Designing a minibinder against CutA

The target is the divalent-cation tolerance protein CutA from Campylobacterales.

Target sequence: MNYCIIQTTYDKKKIASKVATMLLAKKLAACIQLNKIKSFYTYENKLHKDSEYILSIKTKKSKYDEIQSFIKATHPYNLPEIICIDITNASEEYLQWIEENVE

Starting binder sequence: GALRAFAEERRRELRALEGLVDPEDYEEQRDFFEMLMFLVEEREEEEEEDHHHAHRLSHAEFERQIRRNVRRVFAQLYELAQENRRERRRHRQ

Computed backbone of the complex, before any changes:
């Protein structure tokens, strides 16, 4: 399947929203969902509990490198989460919609 | 601060390059530049010590990120302006 969800996280909603609007304006994604999340992780032997905002970017796998470069260049973290999750199955109509809205 | 002053000077330079670069290419670089300025404004609005993600850029790292990206915007704009000038000379011959 040539379609995926790319996820990345931000500590500020305004930044996440700006990234989402820019990716859509560049036609790098068909749809982007923004959700508030709690992140639990260990860093330097301490437990961290952070409030963050996750973007779920619906797009073509062929756009991963360009999206990663944009996010990485402007990200407020020195090690940002930027991952690609394959869409293994979806309705044909929905996949066609993604195809038509990603250039 | 010093970063804001740097950004304002570059904004003037950005405006001076409009018309020397193909409009679609100019708009792409302008939009990215404005994203960088938005990031500067958001960083300045951080007032008190807030909870920060473990991987948050330090002030020095953030300034380096912004300055590096701004340099890339202008390097690209000057390259595009030179390419446009070369193309006009070839068509006049």
């Amino acid at each position: 399947m040539n379609y995926c969800i790319i996820q990345t996280t931000y500590d500020k909603k305004k930044i996440a929203s700006k990234v989402a609007t820019m990716l859509l304006a560049k036609k790098l994604a068909a749809c982007i969902q923004l959700n508030k999340i709690k992140s639990f992780y260990t860093y330097e032997n301490k437990l961290h509990k952070d409030s963050e905002y996750i973007l779920s970017i619906k797009t073509k796998k062929s756009k991963y490198d360009e999206i990663q470069s944009f996010i990485k260049a402007t990200h407020p973290y020195n090690l940002p989460e930027i991952i690609c999750i394959d869409i293994t199955n979806a309705s044909e109509e929905y996949l066609q919609w993604i195809e038509e809205n990603v250039e | 601060g010093a970063l804001r002053a740097f950004a304002e000077e570059r904004r003037r330079e950005l405006r001076a390059l409009e018309g020397l670069v193909d409009p679609e290419d100019y708009e792409e670089q302008r939009d990215f530049f404005e994203m960088l300025m938005f990031l500067v404004e958001e960083r300045e609005e951080e007032e008190e010590e807030d909870h920060h993600h473990a991987h948050r850029l330090s002030h020095a790292e953030f300034e380096r990120q912004i300055r590096r990206n701004v340099r890339r915007v202008f390097a690209q704009l000057y390259e595009l302006a030179q390419e446009n000038r070369r193309e006009r000379r070839r068509h006049r011959q």

All structures and changes in binding described here are a model's predictions, not laboratory measurements.

Problem: Round 1 takes the starting binder as its baseline and changes H to F at position 52, A to V at 54, R to E at 56 and E to A at 61. In the binder's loop, H52 has no lasting contact, A54 lies against target Y41 and Y43, and R56 grazes target D11 and P76 to N78. E61, in helix 3, brushes target N78. What happens?

Solution: Predicted affinity decreases sharply, and the baseline stays. Binder V54 keeps the packing but loses a backbone hydrogen bond to target Y41, while E56 puts a negative charge near target D11. Both may contribute.

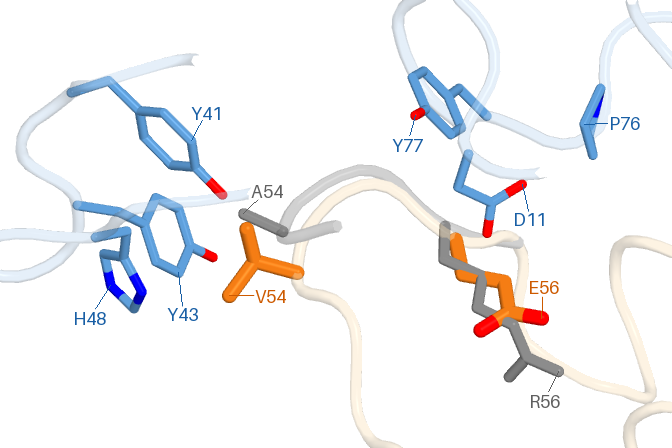
A to V at position 54 and R to E at 56 near target D11, Y41 and Y43, with old side chains gray, new ones orange and target residues blue. These views use one predicted model apiece and draw its polar contacts as dashes; the discussion ignores those that don't recur across predictions.

Problem: Round 2 changes F to D at position 38, E to D at 45, A to I at 54 and L to E at 57. In binder helix 2, F38 rests on target K14, I15 and K18, while E45 has no regular partner. Loop residue L57 lies along target P76 to N78. How does this fare?

Solution: The design is far less likely to bind, by the model, which cannot place it reliably on the target. Replacing hydrophobic contact residues with acids is a plausible cause.

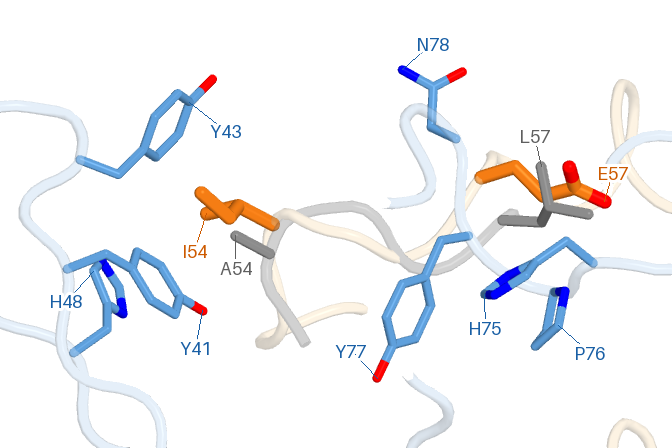
L to E at position 57 and A to I at 54, with target Y41, Y43 and P76 to N78.

Problem: Round 3 changes H to F at position 55 and R to A at 89. Binder H55 sits among target Y43, Y77 and L79 and hydrogen-bonds to target N78. R89, in helix 3, makes no sustained contact. What is the effect?

Solution: Predicted affinity increases, and this design becomes the baseline. Binder F55 keeps the packing and the backbone bond to target N78, giving up the side-chain bond, and binder H53 gains a hydrogen bond to target E52. A nonpolar ring probably suits these tyrosine and leucine neighbors better.

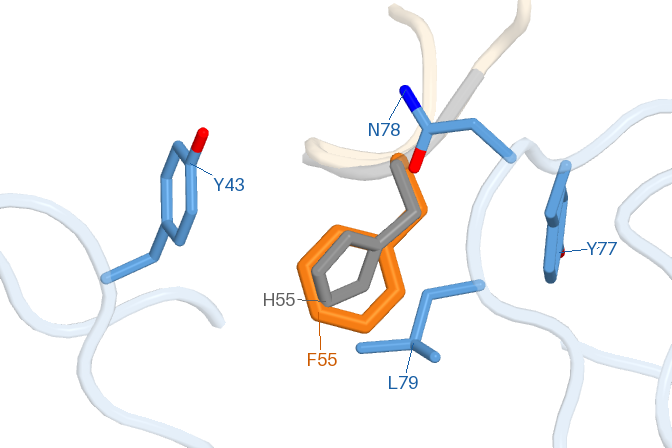
H to F at position 55 among target Y43, Y77, N78 and L79.

Problem: Round 4 changes H to F at position 51 and Q to L at 65. Binder H51, in the loop, hydrogen-bonds to target D50, and Q65, in helix 3, to the backbone of target A73 and H75. Do nonpolar side chains help here?

Solution: The pair is predicted to be deleterious and is dropped. Binder F51 leans on target D11 and K12, and L65 on target A73, which apparently does not repay the lost hydrogen bonds.

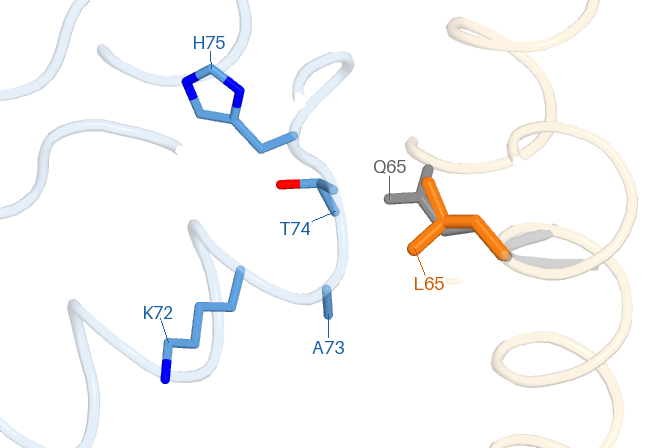
Q to L at position 65 beside target A73, T74 and H75.

Problem: Round 5 changes E to V at position 28 and R to A at 56. Binder E28, in helix 2, forms a salt bridge with target K26, while R56 skims target P76 to N78. What follows?

Solution: Predicted affinity decreases, so the baseline holds. Binder V28 finds no stable partner and A56 remains peripheral. Leaving target K26 without a replacement contact may be the cost.

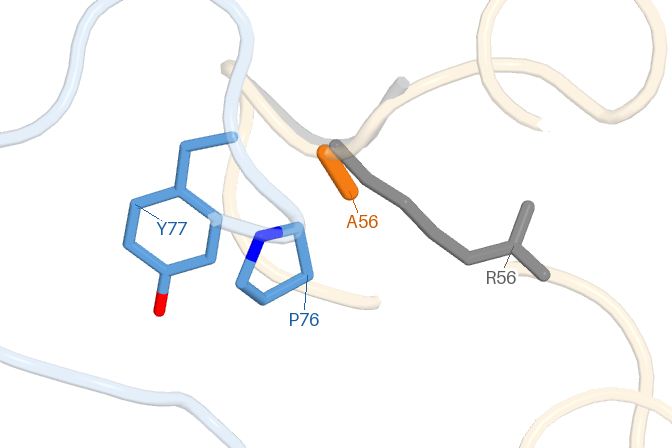
R to A at position 56 near target P76 and Y77.

Problem: Round 6 changes H to R at position 53 and R to M at 56. Binder H53 nestles among target Y41, D50, E52 and Y77, hydrogen-bonding to E52. Can arginine take its place?

Solution: The model finds this design much less likely to bind, and it is set aside. Binder R53 touches only target D50, and M56 meets target Y77 as F55 loses it. The compact histidine ring may help seat the loop.

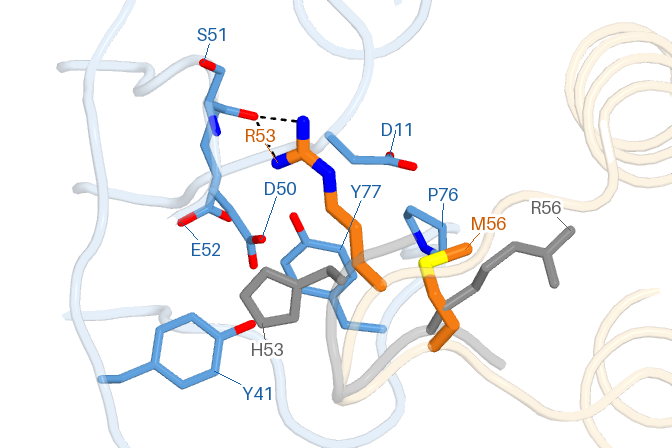
H to R at position 53 and R to M at 56, with target Y41, D50, E52 and Y77.

Problem: Round 7 changes E to A at position 46 and N to S at 69. Binder E46, in the loop, pairs with the charge of target K12, and N69, in helix 3, hydrogen-bonds to the backbone of target A73. What does shortening them do?

Solution: Predicted affinity falls, and neither substitution is kept. Both new residues only graze those partners. Binder E49 picks up a salt bridge to target K12, seemingly too little compensation.

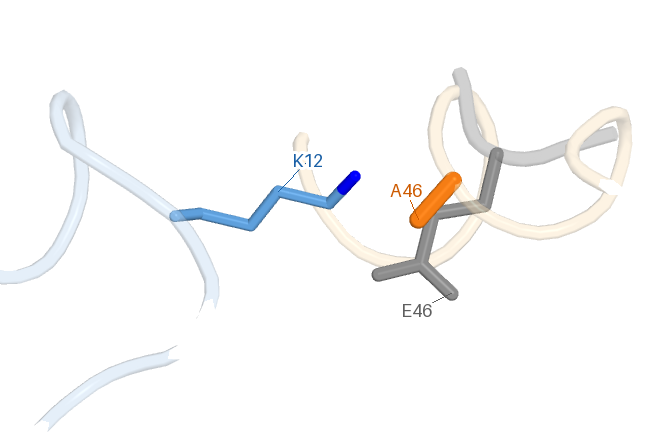
E to A at position 46 beside target K12.

Problem: Round 8 changes M to F at position 35, E to T at 45, R to F at 56 and L to E at 57. Binder M35, in helix 2, contacts target K18 and M22, and L57 covers target P76 to N78. Which way does the prediction move?

Solution: The set is predicted to be deleterious and is discarded. Binder F35 also reaches target V19, F70 and T74, and F56 meets target D11, P76 and Y77. However, E57 retains only target P76, and F55 loses target Y77. Losses in the loop may outweigh the added packing.

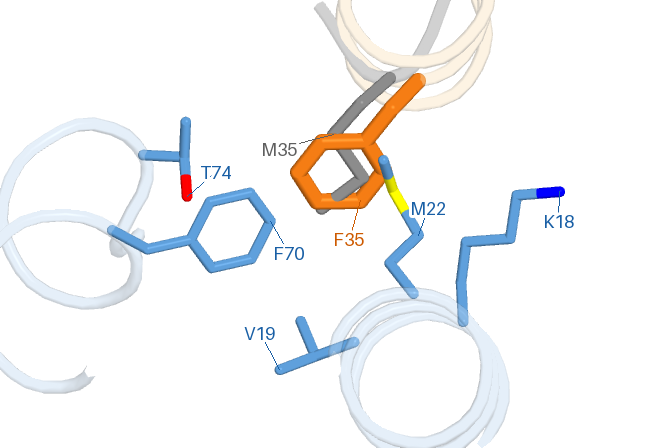
M to F at position 35 among target K18, V19, M22, F70 and T74.

Problem: Round 9 changes L to Y at position 39 and F to R at 55. Binder L39, in helix 2, touches target I15 and T74, and F55 touches target Y43, Y77 and L79. How do more polar residues fare?

Solution: Predicted affinity drops steeply, leaving the baseline in place. Binder Y39 keeps the same neighbors, but R55 leaves target Y43 and L79 and forms salt bridges with target D50 and E52. Charge pairs are probably a poor exchange for the ring's packing.

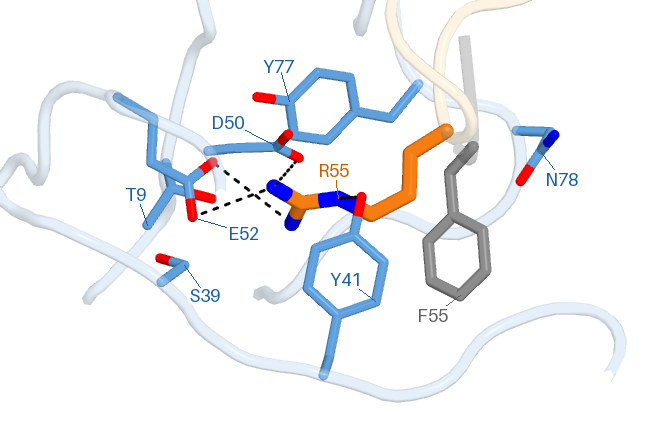
F to R at position 55, with target Y41, D50, E52, Y77 and N78.

Problem: Round 10 changes R to F at position 56 and E to T at 61. Both binder residues make only glancing contact around target N78. Does replacing them matter?

Solution: The pair is predicted to be strongly deleterious and is rejected. Binder F56 settles against target D11 and P76, T61 has no lasting contact, and binder E42 and H51 lose hydrogen bonds. These contacts do not readily explain so large a drop.

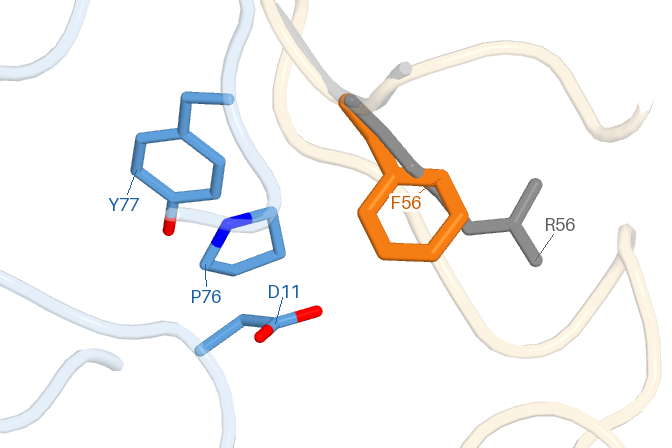
R to F at position 56 near target D11, P76 and Y77.

Problem: Round 11 changes F to I at position 32, L to Q at 39, E to D at 42 and Q to N at 65. Along binder helix 2, F32 touches target F70 and T74, L39 target I15 and T74, and E42 target K12, K14 and I15. Binder Q65 bonds to the target backbone. What results?

Solution: Binding is far less likely, by the model, and the baseline stands. Binder I32 adds target A73 and D42 bridges to target K12 and K14, but Q39 trades its packing for a hydrogen bond and N65 nearly loses contact. Polar glutamine facing target I15 may be part of the cost.

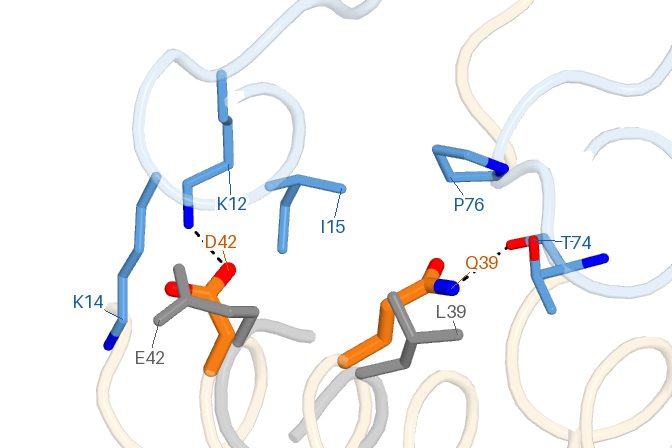
E to D at position 42 and L to Q at 39, with target K12, K14, I15 and T74.

Problem: Round 12 changes E to P at position 28, F to L at 38, R to Q at 43 and E to Q at 61. Binder E28 pairs with target K26, F38 covers target K14, I15 and K18, and R43 and E61 are marginal contacts. How does the model respond?

Solution: Predicted affinity decreases, and nothing carries forward. Binder L38 keeps the same partners, while P28, Q43 and Q61 have no steady ones. Proline removes the salt bridge and may also disturb helix 2.

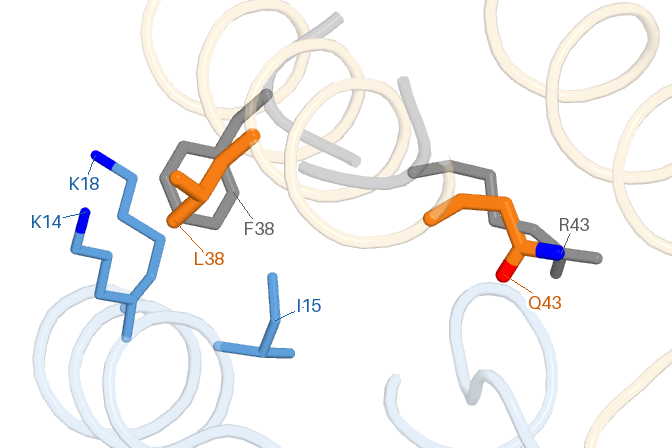
F to L at position 38 and R to Q at 43, with target K14, I15 and K18.

Problem: Round 13 changes F to Y at position 38, E to W at 46, Q to E at 65 and N to D at 69. Binder F38 and E46 meet the target's lysine-rich stretch, while Q65 and N69 bond to its backbone around A73. What is the outcome?

Solution: A large decrease in predicted affinity rules this set out. Binder Y38 loses target K14, W46 touches target K12 without a salt bridge, and E65 and D69 lose the backbone bonds. A likely factor is that carboxylates cannot donate hydrogen bonds as amides do.

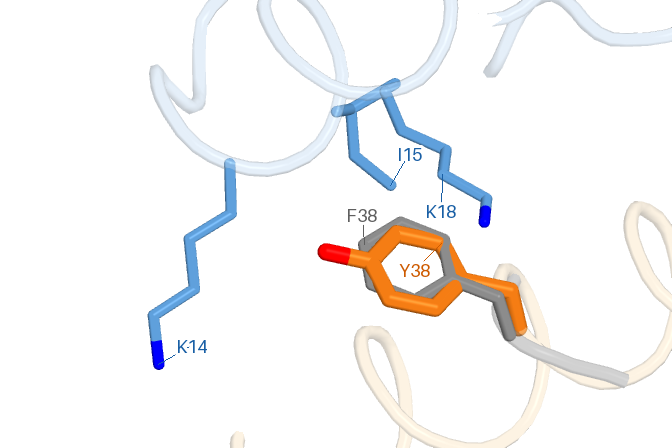
F to Y at position 38 beside target K14, I15 and K18.

Problem: Round 14 changes F to L at position 38, L to I at 39, F to W at 55 and Q to L at 65. Binder F38 and L39 share target I15, F55 sits by target Y43, Y77 and L79, and Q65 bonds to target A73 and H75. Do these new shapes fit?

Solution: The design is less likely to bind, by the model, and is not retained. Binder W55 preserves its contacts, but L38 loses target I15, I39 loses target T74, and L65 makes no hydrogen bonds. Thinner packing along helix 2 may be responsible.

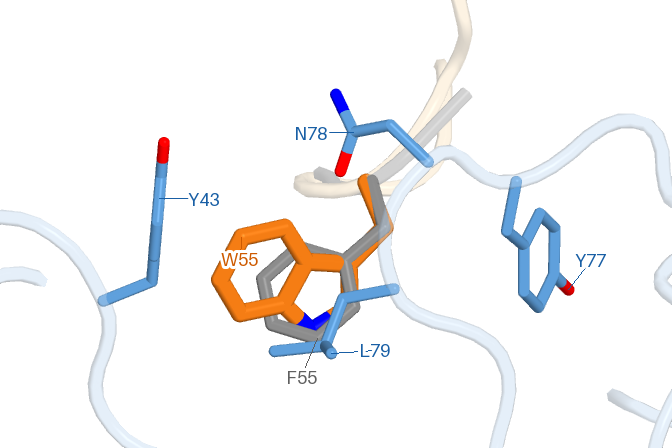
F to W at position 55 among target Y43, Y77, N78 and L79.

Problem: Round 15 changes M to I at position 35, H to N at 53, Q to M at 65 and E to V at 79. Binder M35 meets target K18 and M22, H53 the patch around target Y41, and Q65 target A73 to H75. E79, in helix 3, has no regular partner. What happens?

Solution: Predicted affinity decreases greatly, and the baseline is unchanged. Binder I35 exchanges target M22 for F70 and T74, N53 hydrogen-bonds to target Y41, D50 and E52 but packs less, and M65 only skims the surface. Losing the histidine ring may matter, though no substitution is isolated.

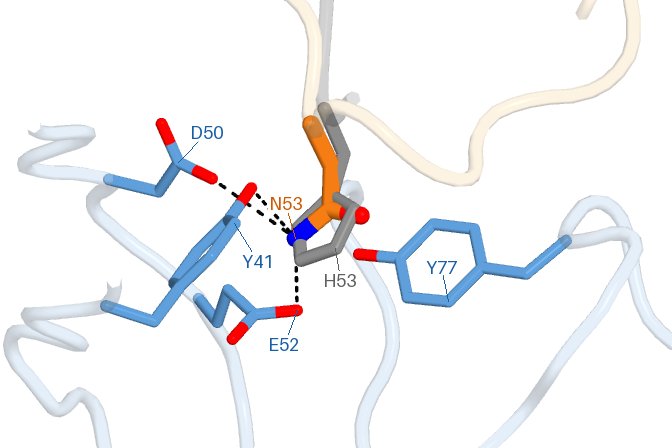
H to N at position 53 among target Y41, D50, E52 and Y77.

Problem: Round 16 changes E to M at position 28, F to I at 32, H to S at 51 and Q to M at 65. Binder E28 pairs with target K26, F32 rests on target F70 and T74, H51 bonds to target D50, and Q65 to the target backbone. How does this combination fare?

Solution: It is predicted to be beneficial and becomes the baseline. Binder M28 lies against target K26, E66 and F70 while binder D31 takes over the salt bridge. I32 adds target A73, and target D11 gains a hydrogen bond from S51 and a salt bridge from R56. M65 makes little contact. Since I32 and M65 also appear in losing designs, positions 28 and 51 are plausible sources of the gain, but the effects cannot be separated.

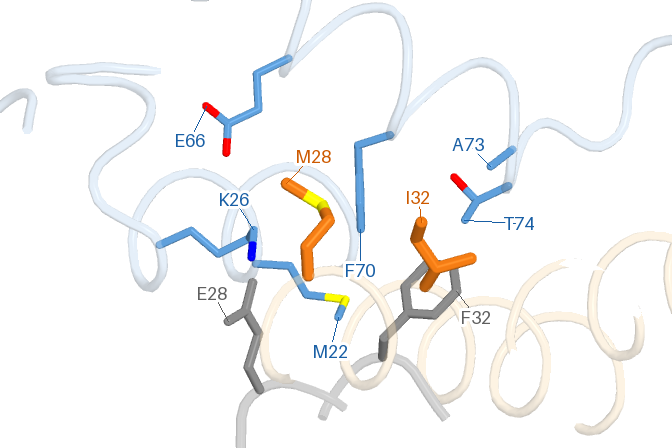
F to I at position 32 and E to M at 28, with target K26, E66, F70, A73 and T74.

The best design overall combines the substitutions of rounds 3 and 16: GALRAFAEERRRELRALEGLVDPEDYEMQRDIFEMLMFLVEEREEEEEEDSHHAFRLSHAEFERMIRRNVRRVFAQLYELAQENRRERARHRQ

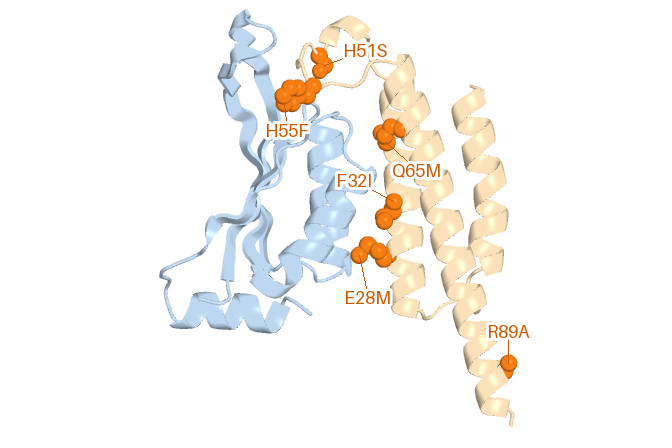
The final complex, with the target pale blue, the binder pale orange and side chains that differ from the start as orange spheres.

The predictions favor a hydrophobic face on binder helix 2: M28, I32 and M35 around target M22, F70 and T74, and F38 and L39 around target I15. At its edge, they favor an acid such as binder D31 paired with target K26.

In the binder's loop, they favor histidine at 53, a small alanine at 54, phenylalanine at 55 and leucine at 57. These pack around target Y41, Y43 and Y77, with backbone hydrogen bonds to target Y41, P76 and N78. Polar S51 and positive R56 suit target D11, and the amide of binder N69 suits the backbone of target A73, whereas the bonds of binder Q65 can be spared in some combinations.

Although substitutions always come in groups here, the predictions argue against charged or polar residues at binder positions 38, 39, 55 and 57, against replacing H53 or R56, and against removing a polar contact with nothing in its place.